# Mutating a minibinder against a Mammaliicoccus TPR protein

Target, a tetratricopeptide repeat (TPR) group 5 domain-containing protein from Mammaliicoccus: MMTNTIDEVIELRSKKEYIKAKEKMEDILTEDPNNAYYNYQMAWCLDNLGLEHEAINYYHKAINNNLDLIYLKDAYIGLGSTYRSIGKYKEAEHILNEGLTKFDDSPVLKIFLAITHYNMNNNQKSVSLLIDTLLTNVENTEIHEYKTALKFYNENLDKIFN

Starting minibinder, 88 residues: SSLERLTKEQRERLAEARAVLERASQEYGDLDDESRARAGFAAHRAQTLISALEQRDYDPEQIRTVILEIAARAAQLEEILEEHEREQ

Predicted starting complex, target first:
Amino acid sequence: MMTNTIDEVIELRSKKEYIKAKEKMEDILTEDPNNAYYNYQMAWCLDNLGLEHEAINYYHKAINNNLDLIYLKDAYIGLGSTYRSIGKYKEAEHILNEGLTKFDDSPVLKIFLAITHYNMNNNQKSVSLLIDTLLTNVENTEIHEYKTALKFYNENLDKIFN
Amino acid sequence: SSLERLTKEQRERLAEARAVLERASQEYGDLDDESRARAGFAAHRAQTLISALEQRDYDPEQIRTVILEIAARAAQLEEILEEHEREQ
């Protein structure tokens, strides 16, 4: 029995042979279906083929089976992006928040969450999160000179001043 | 770091991936909106893996796999750039 190594799958993707890579990944998963890394790699194969909806379960299995930290943040982003792309905004919000419980300083997770809030018509949450992320993560003299004012407006986005 | 322990072949593959990343950074503004987003994801994912090699001491098998993953992300990025060129 040929044991398709994960290296063969990844090499096929580096040669842009995405269908063959997916087929070999299916063989690997048949023998080890709950392996976190293999489920992550299958999700990657499906993303390369534009089959994002099919990747959802594999992302969940990867996350739920102790995926290595090197891939874990990307798996949350990938799953959140996939949910957003098919209009499942509440699911995207939930998974991105779960990712932030483990990567609480990630500006990218915060930005994807802010975009998700926009999709959900939660404009105040979206803008507030973006401003907080910008103030925390951008080194720019002009932005920092206005930090106090921007924090105030961020806490009072709907306030009208007479 | 794991970068100090790469084989000659691995260093060459990493250098090729870095060249694709550099090319993409120069051509990024010329892509249409959808291609630009796809390129950004691929480039970030490759750079994240490169950073992991800089920050962690992986065993030789992990190093080999991560180098292949970087090459695969770079290949995806390269294909996005080539599709754009064909449409010019």

The site was mostly helical, with aromatic target residues (Y37, Y40, W44, Y71) among charged ones (D7, E11, K16, D68, D74). The binder met it mainly through helices 2 and 3. All structures and binding effects here were computed, not measured. Each mutant was compared with the parent sequence, meaning the best design up to that point.

## R13W

With R13W in place, predicted binding fell sharply. Binder R13, on helix 1, had formed a salt bridge with target E11, but the mutant could not be placed reliably on the target. The bulky indole may have fitted poorly at this polar spot.

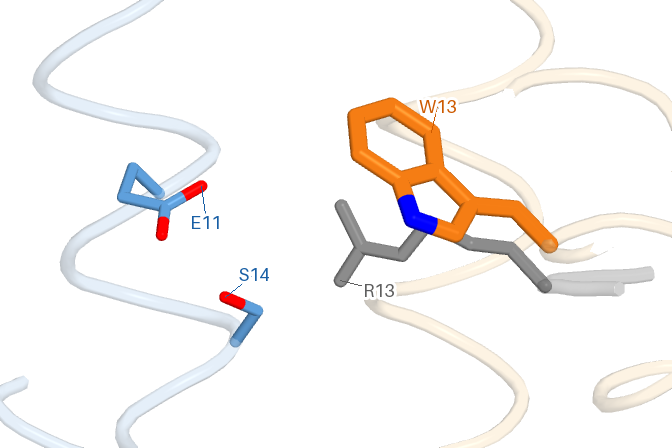
R13W near target E11 and S14, with the old side chain gray, the new one orange and target residues blue. These views use one predicted model apiece and draw its polar contacts as dashes; the discussion ignores those that don't recur across predictions.

## E69R

E69R gave a large loss in predicted affinity. Binder E69, on helix 3, had hydrogen-bonded to target Y37, Q41 and Y71 while lying against I10 and W44. No dependable complex emerged. Arginine donates hydrogen bonds where glutamate accepts them, so it probably could not serve the same partners.

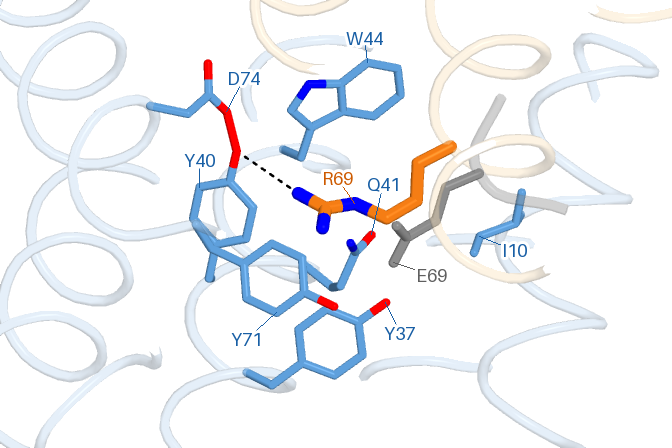
E69R among target Y37, Q41, W44 and Y71.

## F41Y+E78W

Once F41Y+E78W was introduced, the modelled interaction weakened greatly. Binder F41, on helix 2, had rested against target F112, and binder E78, on helix 3, had paired with target K16. The mutant's placement was uncertain, and either the added hydroxyl or the exchange of a charge for a large ring could have been responsible.

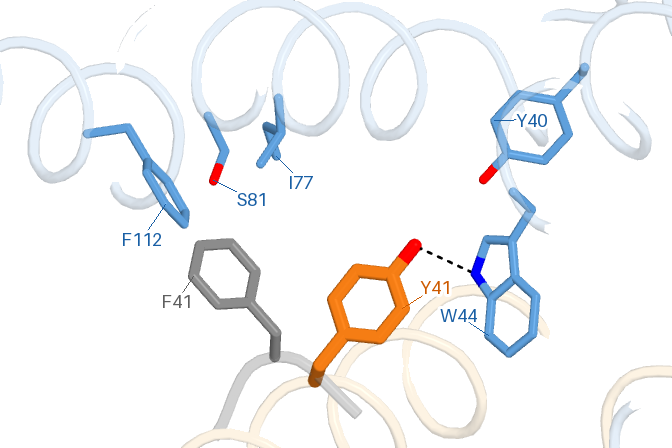
F41Y near target W44, I77 and F112.

## Q62R

For Q62R, predicted affinity improved over the parent sequence. Binder Q62, on helix 3, had no consistent partner, whereas the longer, positive arginine formed a salt bridge with target loop residue D68. Binder R13 also gained a hydrogen bond to target S14, binder Q76 bonded to target D47, and binder F41 reached target I77, while binder L49 left target Y71. The new charge pair plausibly helped, and Q62R was carried forward.

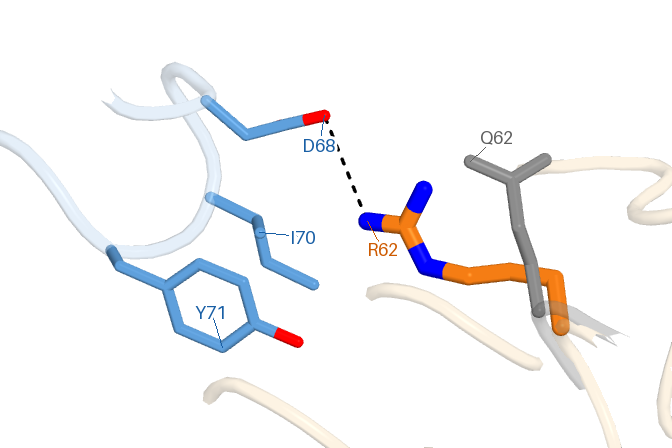
Q62R beside target D68, I70 and Y71.

## R56K+A72Y+E78V

With R56K+A72Y+E78V, the binder was predicted to hold the target far less tightly, and its position became uncertain. Binder loop residue R56 had only grazed target I70, binder A72 had sat against target R13, S14 and W44, and binder E78 had paired with target K16. Crowding by the tyrosine and loss of the salt bridge were both plausible causes.

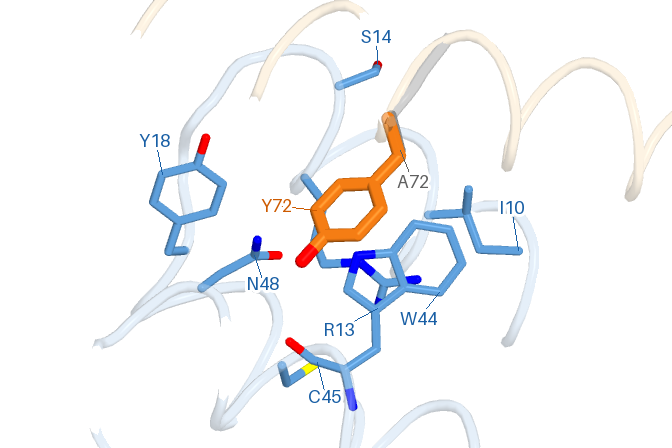
A72Y, overlaid on the parent's pose, near target R13, S14 and W44.

## F41H+T65E+E79S

What F41H+T65E+E79S did was greatly reduce predicted binding, leaving no trustworthy complex. Binder F41 had contacted target I77 and F112. On helix 3, binder T65 had hydrogen-bonded to target D7, and binder E79 had leaned on target K16. Glutamate next to D7 might be repelled, but the more polar ring and the short serine could also have contributed.

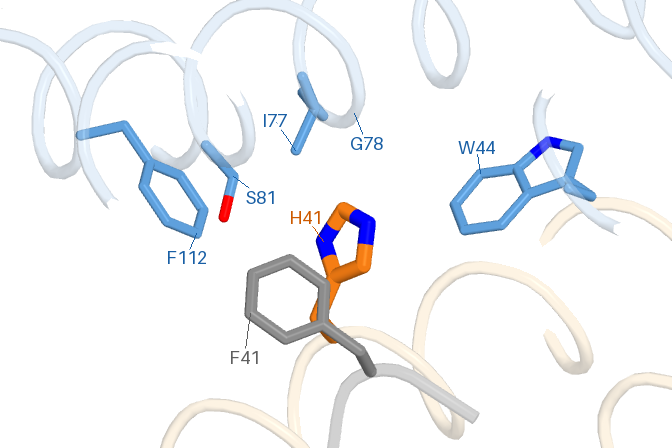
F41H near target W44, I77 and F112.

## R38K

With R38K in place, predicted binding stayed about level. Neither residue at this helix 2 position made a lasting target contact, and the positive charge was preserved. Binder F41 lost target I77 and binder Q76 lost target D47, suggesting that those contacts mattered little. The parent sequence was kept.

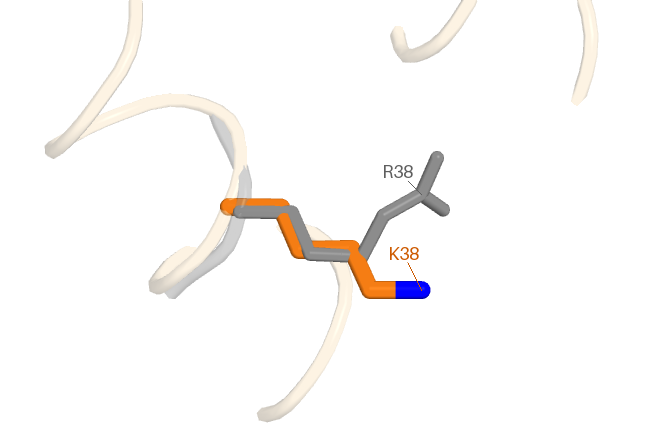
R38K, with no target residue near enough to be drawn.

## R73Y

R73Y brought a steep loss in predicted affinity. Binder R73, on helix 3, had hydrogen-bonded to target Y40 and lain against target W44. Tyrosine both touched and hydrogen-bonded to W44 but gave up Y40. Binder R45 gained contact with W44 as binder E69 and A72 lost it, while binder T65 gained target Y37 and binder F41 lost target I77. The long, rigid side chain may have fitted awkwardly, though the contacts did not clearly explain so large a drop.

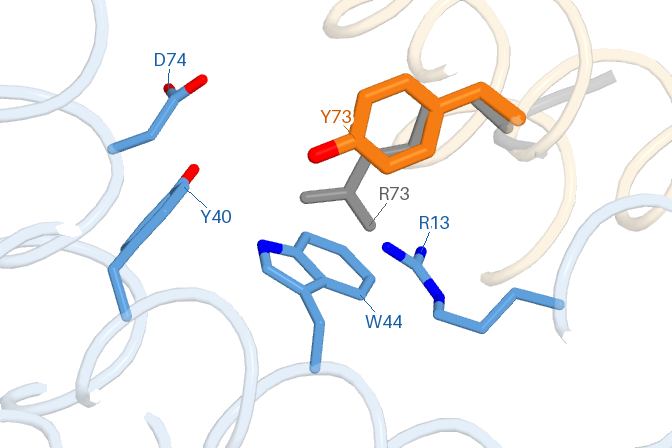
R73Y near target Y40, W44 and D74.

## T65S

Once T65S was introduced, the modelled interaction became much weaker, with no reliable binding position. Binder T65 had hydrogen-bonded to target D7, and serine retains the hydroxyl needed for that. Threonine's methyl group may therefore have mattered, by orienting the hydroxyl or filling space.

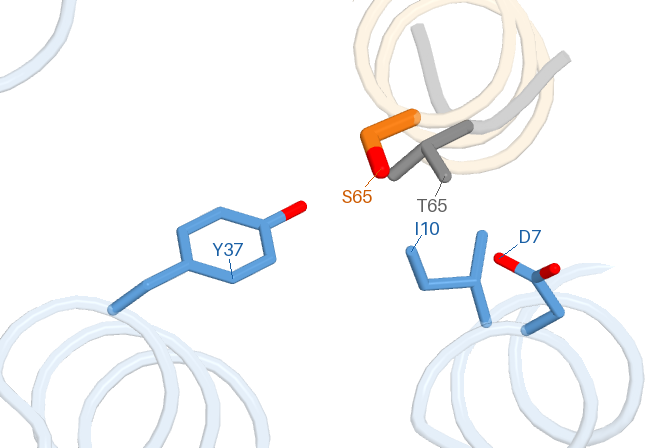
T65S near target D7, I10 and Y37.

## T65Y+E82Y

For T65Y+E82Y, predicted affinity declined far below that of the parent sequence, and no convincing complex formed. Tyrosines replaced binder T65, bonded to target D7, and binder E82, which paired with target K16 from late in helix 3. The result was consistent with a need for threonine's size and shape, but the removed charge could not be excluded.

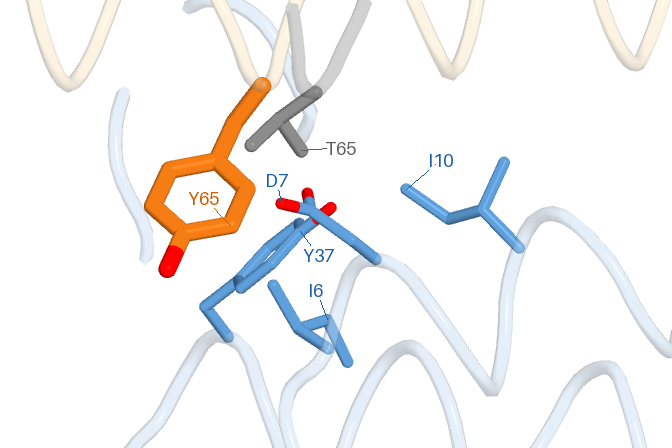
T65Y near target D7, I10 and Y37.

## R45Q+R73H+Q76Y

With R45Q+R73H+Q76Y, the binder was predicted to bind more tightly. On helix 2, binder R45 had formed a salt bridge with target D74. Glutamine stayed against D74, touched target W44 and hydrogen-bonded to target Y40, the partner that binder position 73 relinquished. The compact H73 remained on W44. On helix 3, binder Y76 exchanged glutamine's bond to target D47 for contact with target N48.

Binder F41 also gained target W44 and G78. Binder E69 and A72 lost W44, as they had with R73Y, so that loss alone was unlikely to explain the earlier drop. Repacking around W44 may have supplied the gain, but no mutation could be credited individually. All three were carried forward.

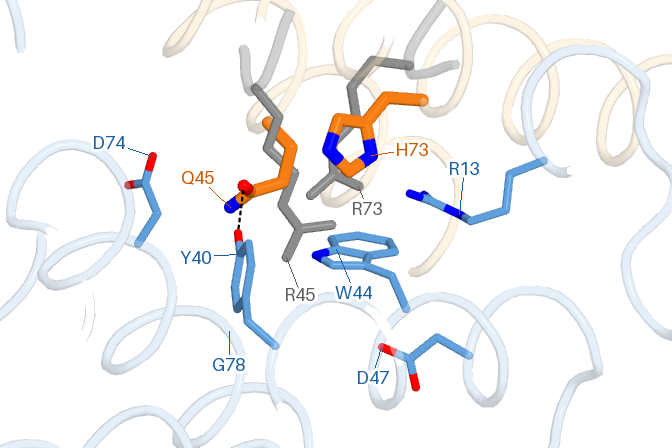
R45Q and R73H around target Y40, W44 and D74.

## R38Q+L49E+A71G

The effect of R38Q+L49E+A71G was to cut predicted binding heavily. In this parent, binder R38 had paired with target E52, binder L49 on helix 2 had touched target I70, and binder A71 on helix 3 had brushed target S14. Q38 and G71 had no regular partners, while E49 hydrogen-bonded to target Y37 and Y71.

The binder shifted, gaining contacts with target D68, Y71 and D74 but losing those from its R13 to target E11 and S14 and from its F41 to target G78. E49 may have competed for the tyrosines used by binder E69, and glycine may have loosened the helix.

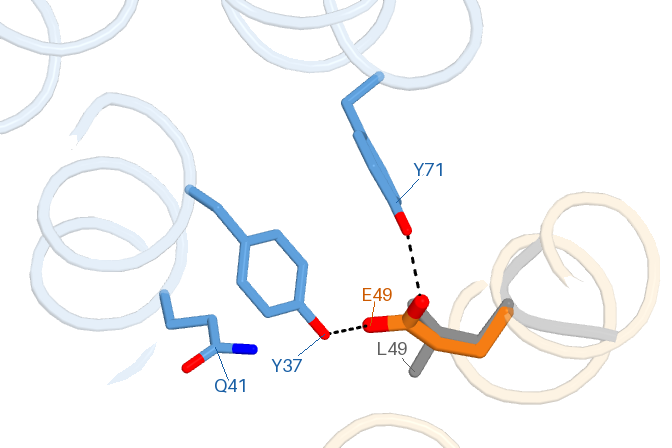
L49E near target Y37, Q41 and Y71, with the parent overlaid on the mutant's pose.

## H44E+R64I

With H44E+R64I in place, predicted binding dropped steeply and the binder could not be positioned with confidence. Binder H44, on helix 2, had hydrogen-bonded to target D74, and binder R64, on helix 3, had formed a salt bridge with target D7. Both acids thus lost a complementary side chain, though the two effects could not be separated.

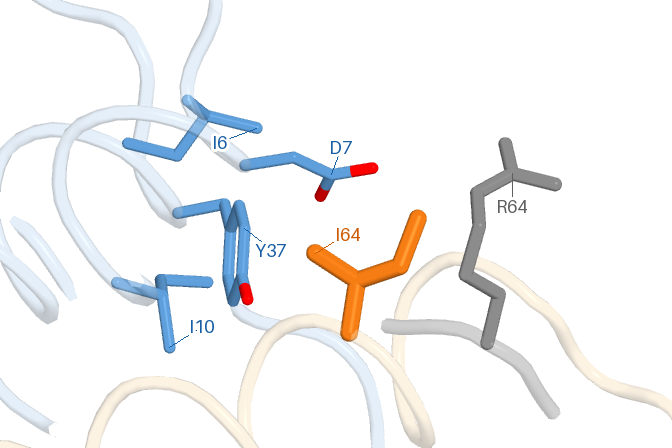
R64I, overlaid on the parent's pose, near target D7, I10 and Y37.

## H44M+A75E

H44M+A75E produced a large loss in predicted affinity, without a well-defined complex. Methionine could not reproduce the hydrogen bond from binder H44 to target D74. Binder A75, on helix 3, had fitted against target S14 and K16, where glutamate may have been too large despite the nearby positive charge. Either change could have been the cause.

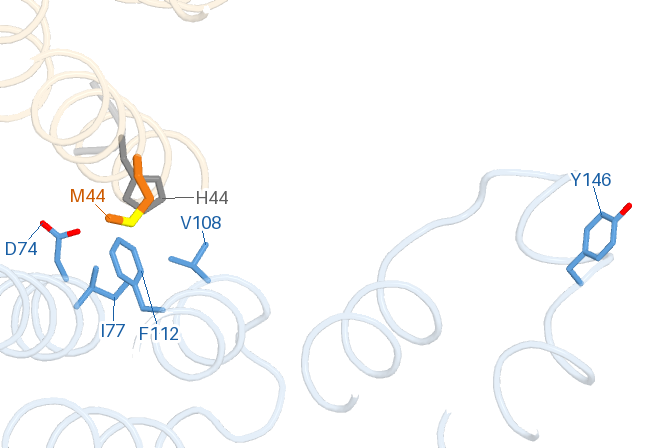
H44M near target D74, I77 and F112.

## V66L+I70V

Once V66L+I70V was introduced, the modelled interaction strengthened. Both positions lay on helix 3. Binder V66 had just reached target Y71, and leucine lightly touched target I70 as well. Binder position 70 had no persistent target contact before or after. These small differences did not explain the gain, which may have come from packing within the binder. Both mutations were carried forward.

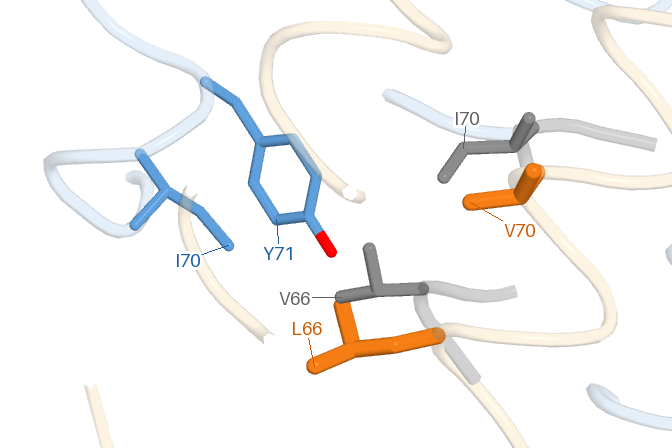
V66L and I70V near target I70 and Y71.

## R13L+Q45N

For R13L+Q45N, predicted affinity showed no real departure from the parent sequence, which was kept. Binder L13 gave up arginine's bonds to target E11 and S14. The shorter binder N45 kept the hydrogen bond to target Y40 and the packing against W44 and D74, but lost the hydrogen bond to D74. The E11 salt bridge thus seemed dispensable here, pointing to tryptophan's bulk as the likelier problem in R13W.

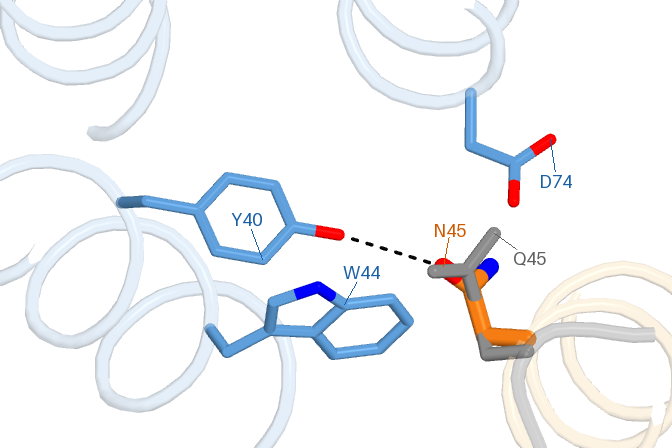
Q45N near target Y40, W44 and D74.

## R64A+L66F+H73W

With R64A+L66F+H73W, the binder was expected to bind far less tightly. Binder A64 lost the salt bridge to target D7, and binder F66 lost leucine's light contacts with target I70 and Y71. The binder adopted a different pose, with its W73 against target F112 instead of W44. This echoed the earlier losses with R64I and with a large ring at position 73, without isolating a cause.

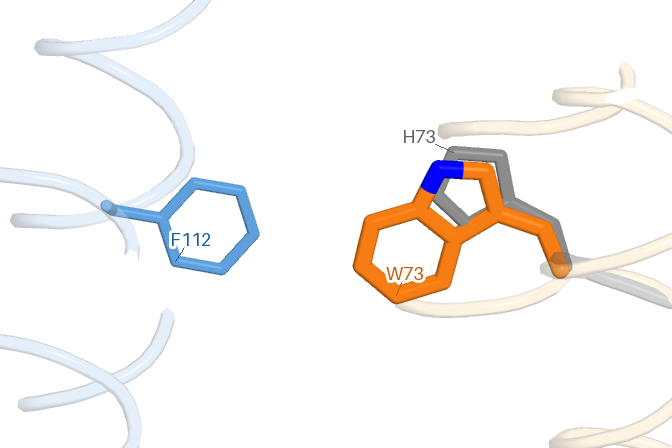
H73W near target F112, with the parent overlaid on the mutant's pose.

## E69I

What E69I did was lower predicted binding substantially. Isoleucine preserved the packing against target I10, Y37 and Y71 but lost glutamate's hydrogen bonds to Y37, Q41 and Y71. Binder T65 also lost its bond to target D7. Together with E69R, this suggested that the pocket needed a hydrogen-bond acceptor and that filling it was not enough.

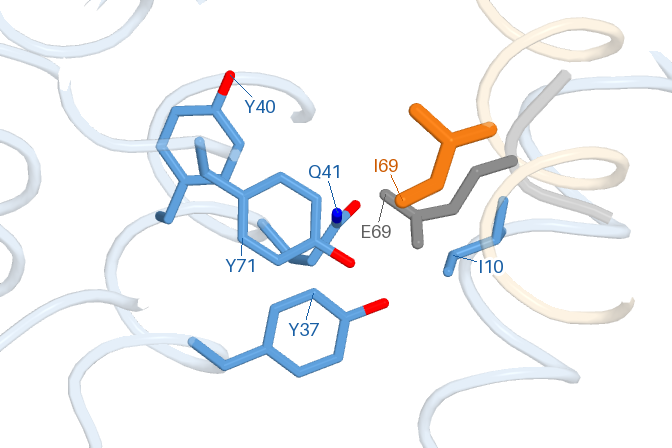
E69I among target I10, Y37, Q41 and Y71.

## The final design

The best design combined R45Q+Q62R+V66L+I70V+R73H+Q76Y. It was predicted to bind far better than the starting sequence, with a confidently modelled interface.

Final sequence: SSLERLTKEQRERLAEARAVLERASQEYGDLDDESRARAGFAAHQAQTLISALEQRDYDPERIRTLILEVAAHAAYLEEILEEHEREQ

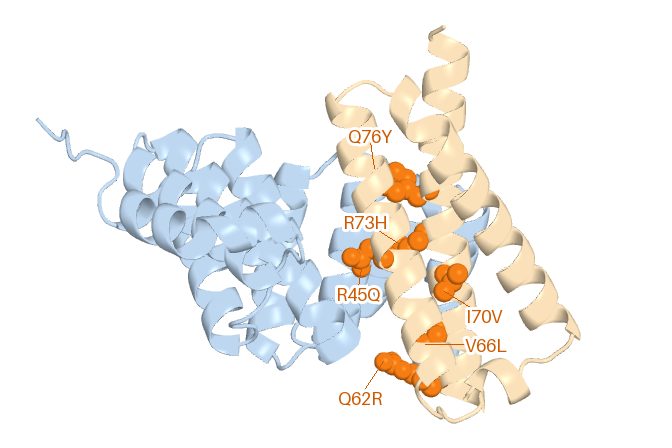
The final complex, with the target pale blue, the binder pale orange and side chains that differ from the start as orange spheres.

## What the target wants from a binder

The predictions favored helix 3 as the main anchor. The clearest preferences were for glutamate at binder position 69, bonding to target Y37, Q41 and Y71, and threonine at binder position 65, bonding to target D7. Arginine or isoleucine at 69, and even serine at 65, were strongly disfavored.

Around target W44, the models favored binder F41, Q45, H73 and Y76 as a group. Q45 supplied a hydrogen bond to target Y40, which asparagine could also make. Rings larger than histidine at binder position 73 appeared only in much poorer designs. Arginine at binder position 62 improved predicted binding, although its salt bridge to target D68 was not among the final contacts. Binder L66 with V70 also helped, for unclear reasons.

Evidence from combined mutations, and so less certain, favored keeping binder R64 opposite target D7, binder H44 opposite target D74, and binder E78, E79 and E82 around target K16. It also favored alanines at binder positions 72 and 75, close against target S14, and a nonpolar residue at binder position 49. Binder position 13 tolerated leucine but not tryptophan. Overall, the predictions favored matching the target's polar groups while avoiding added bulk where the helices already fitted closely.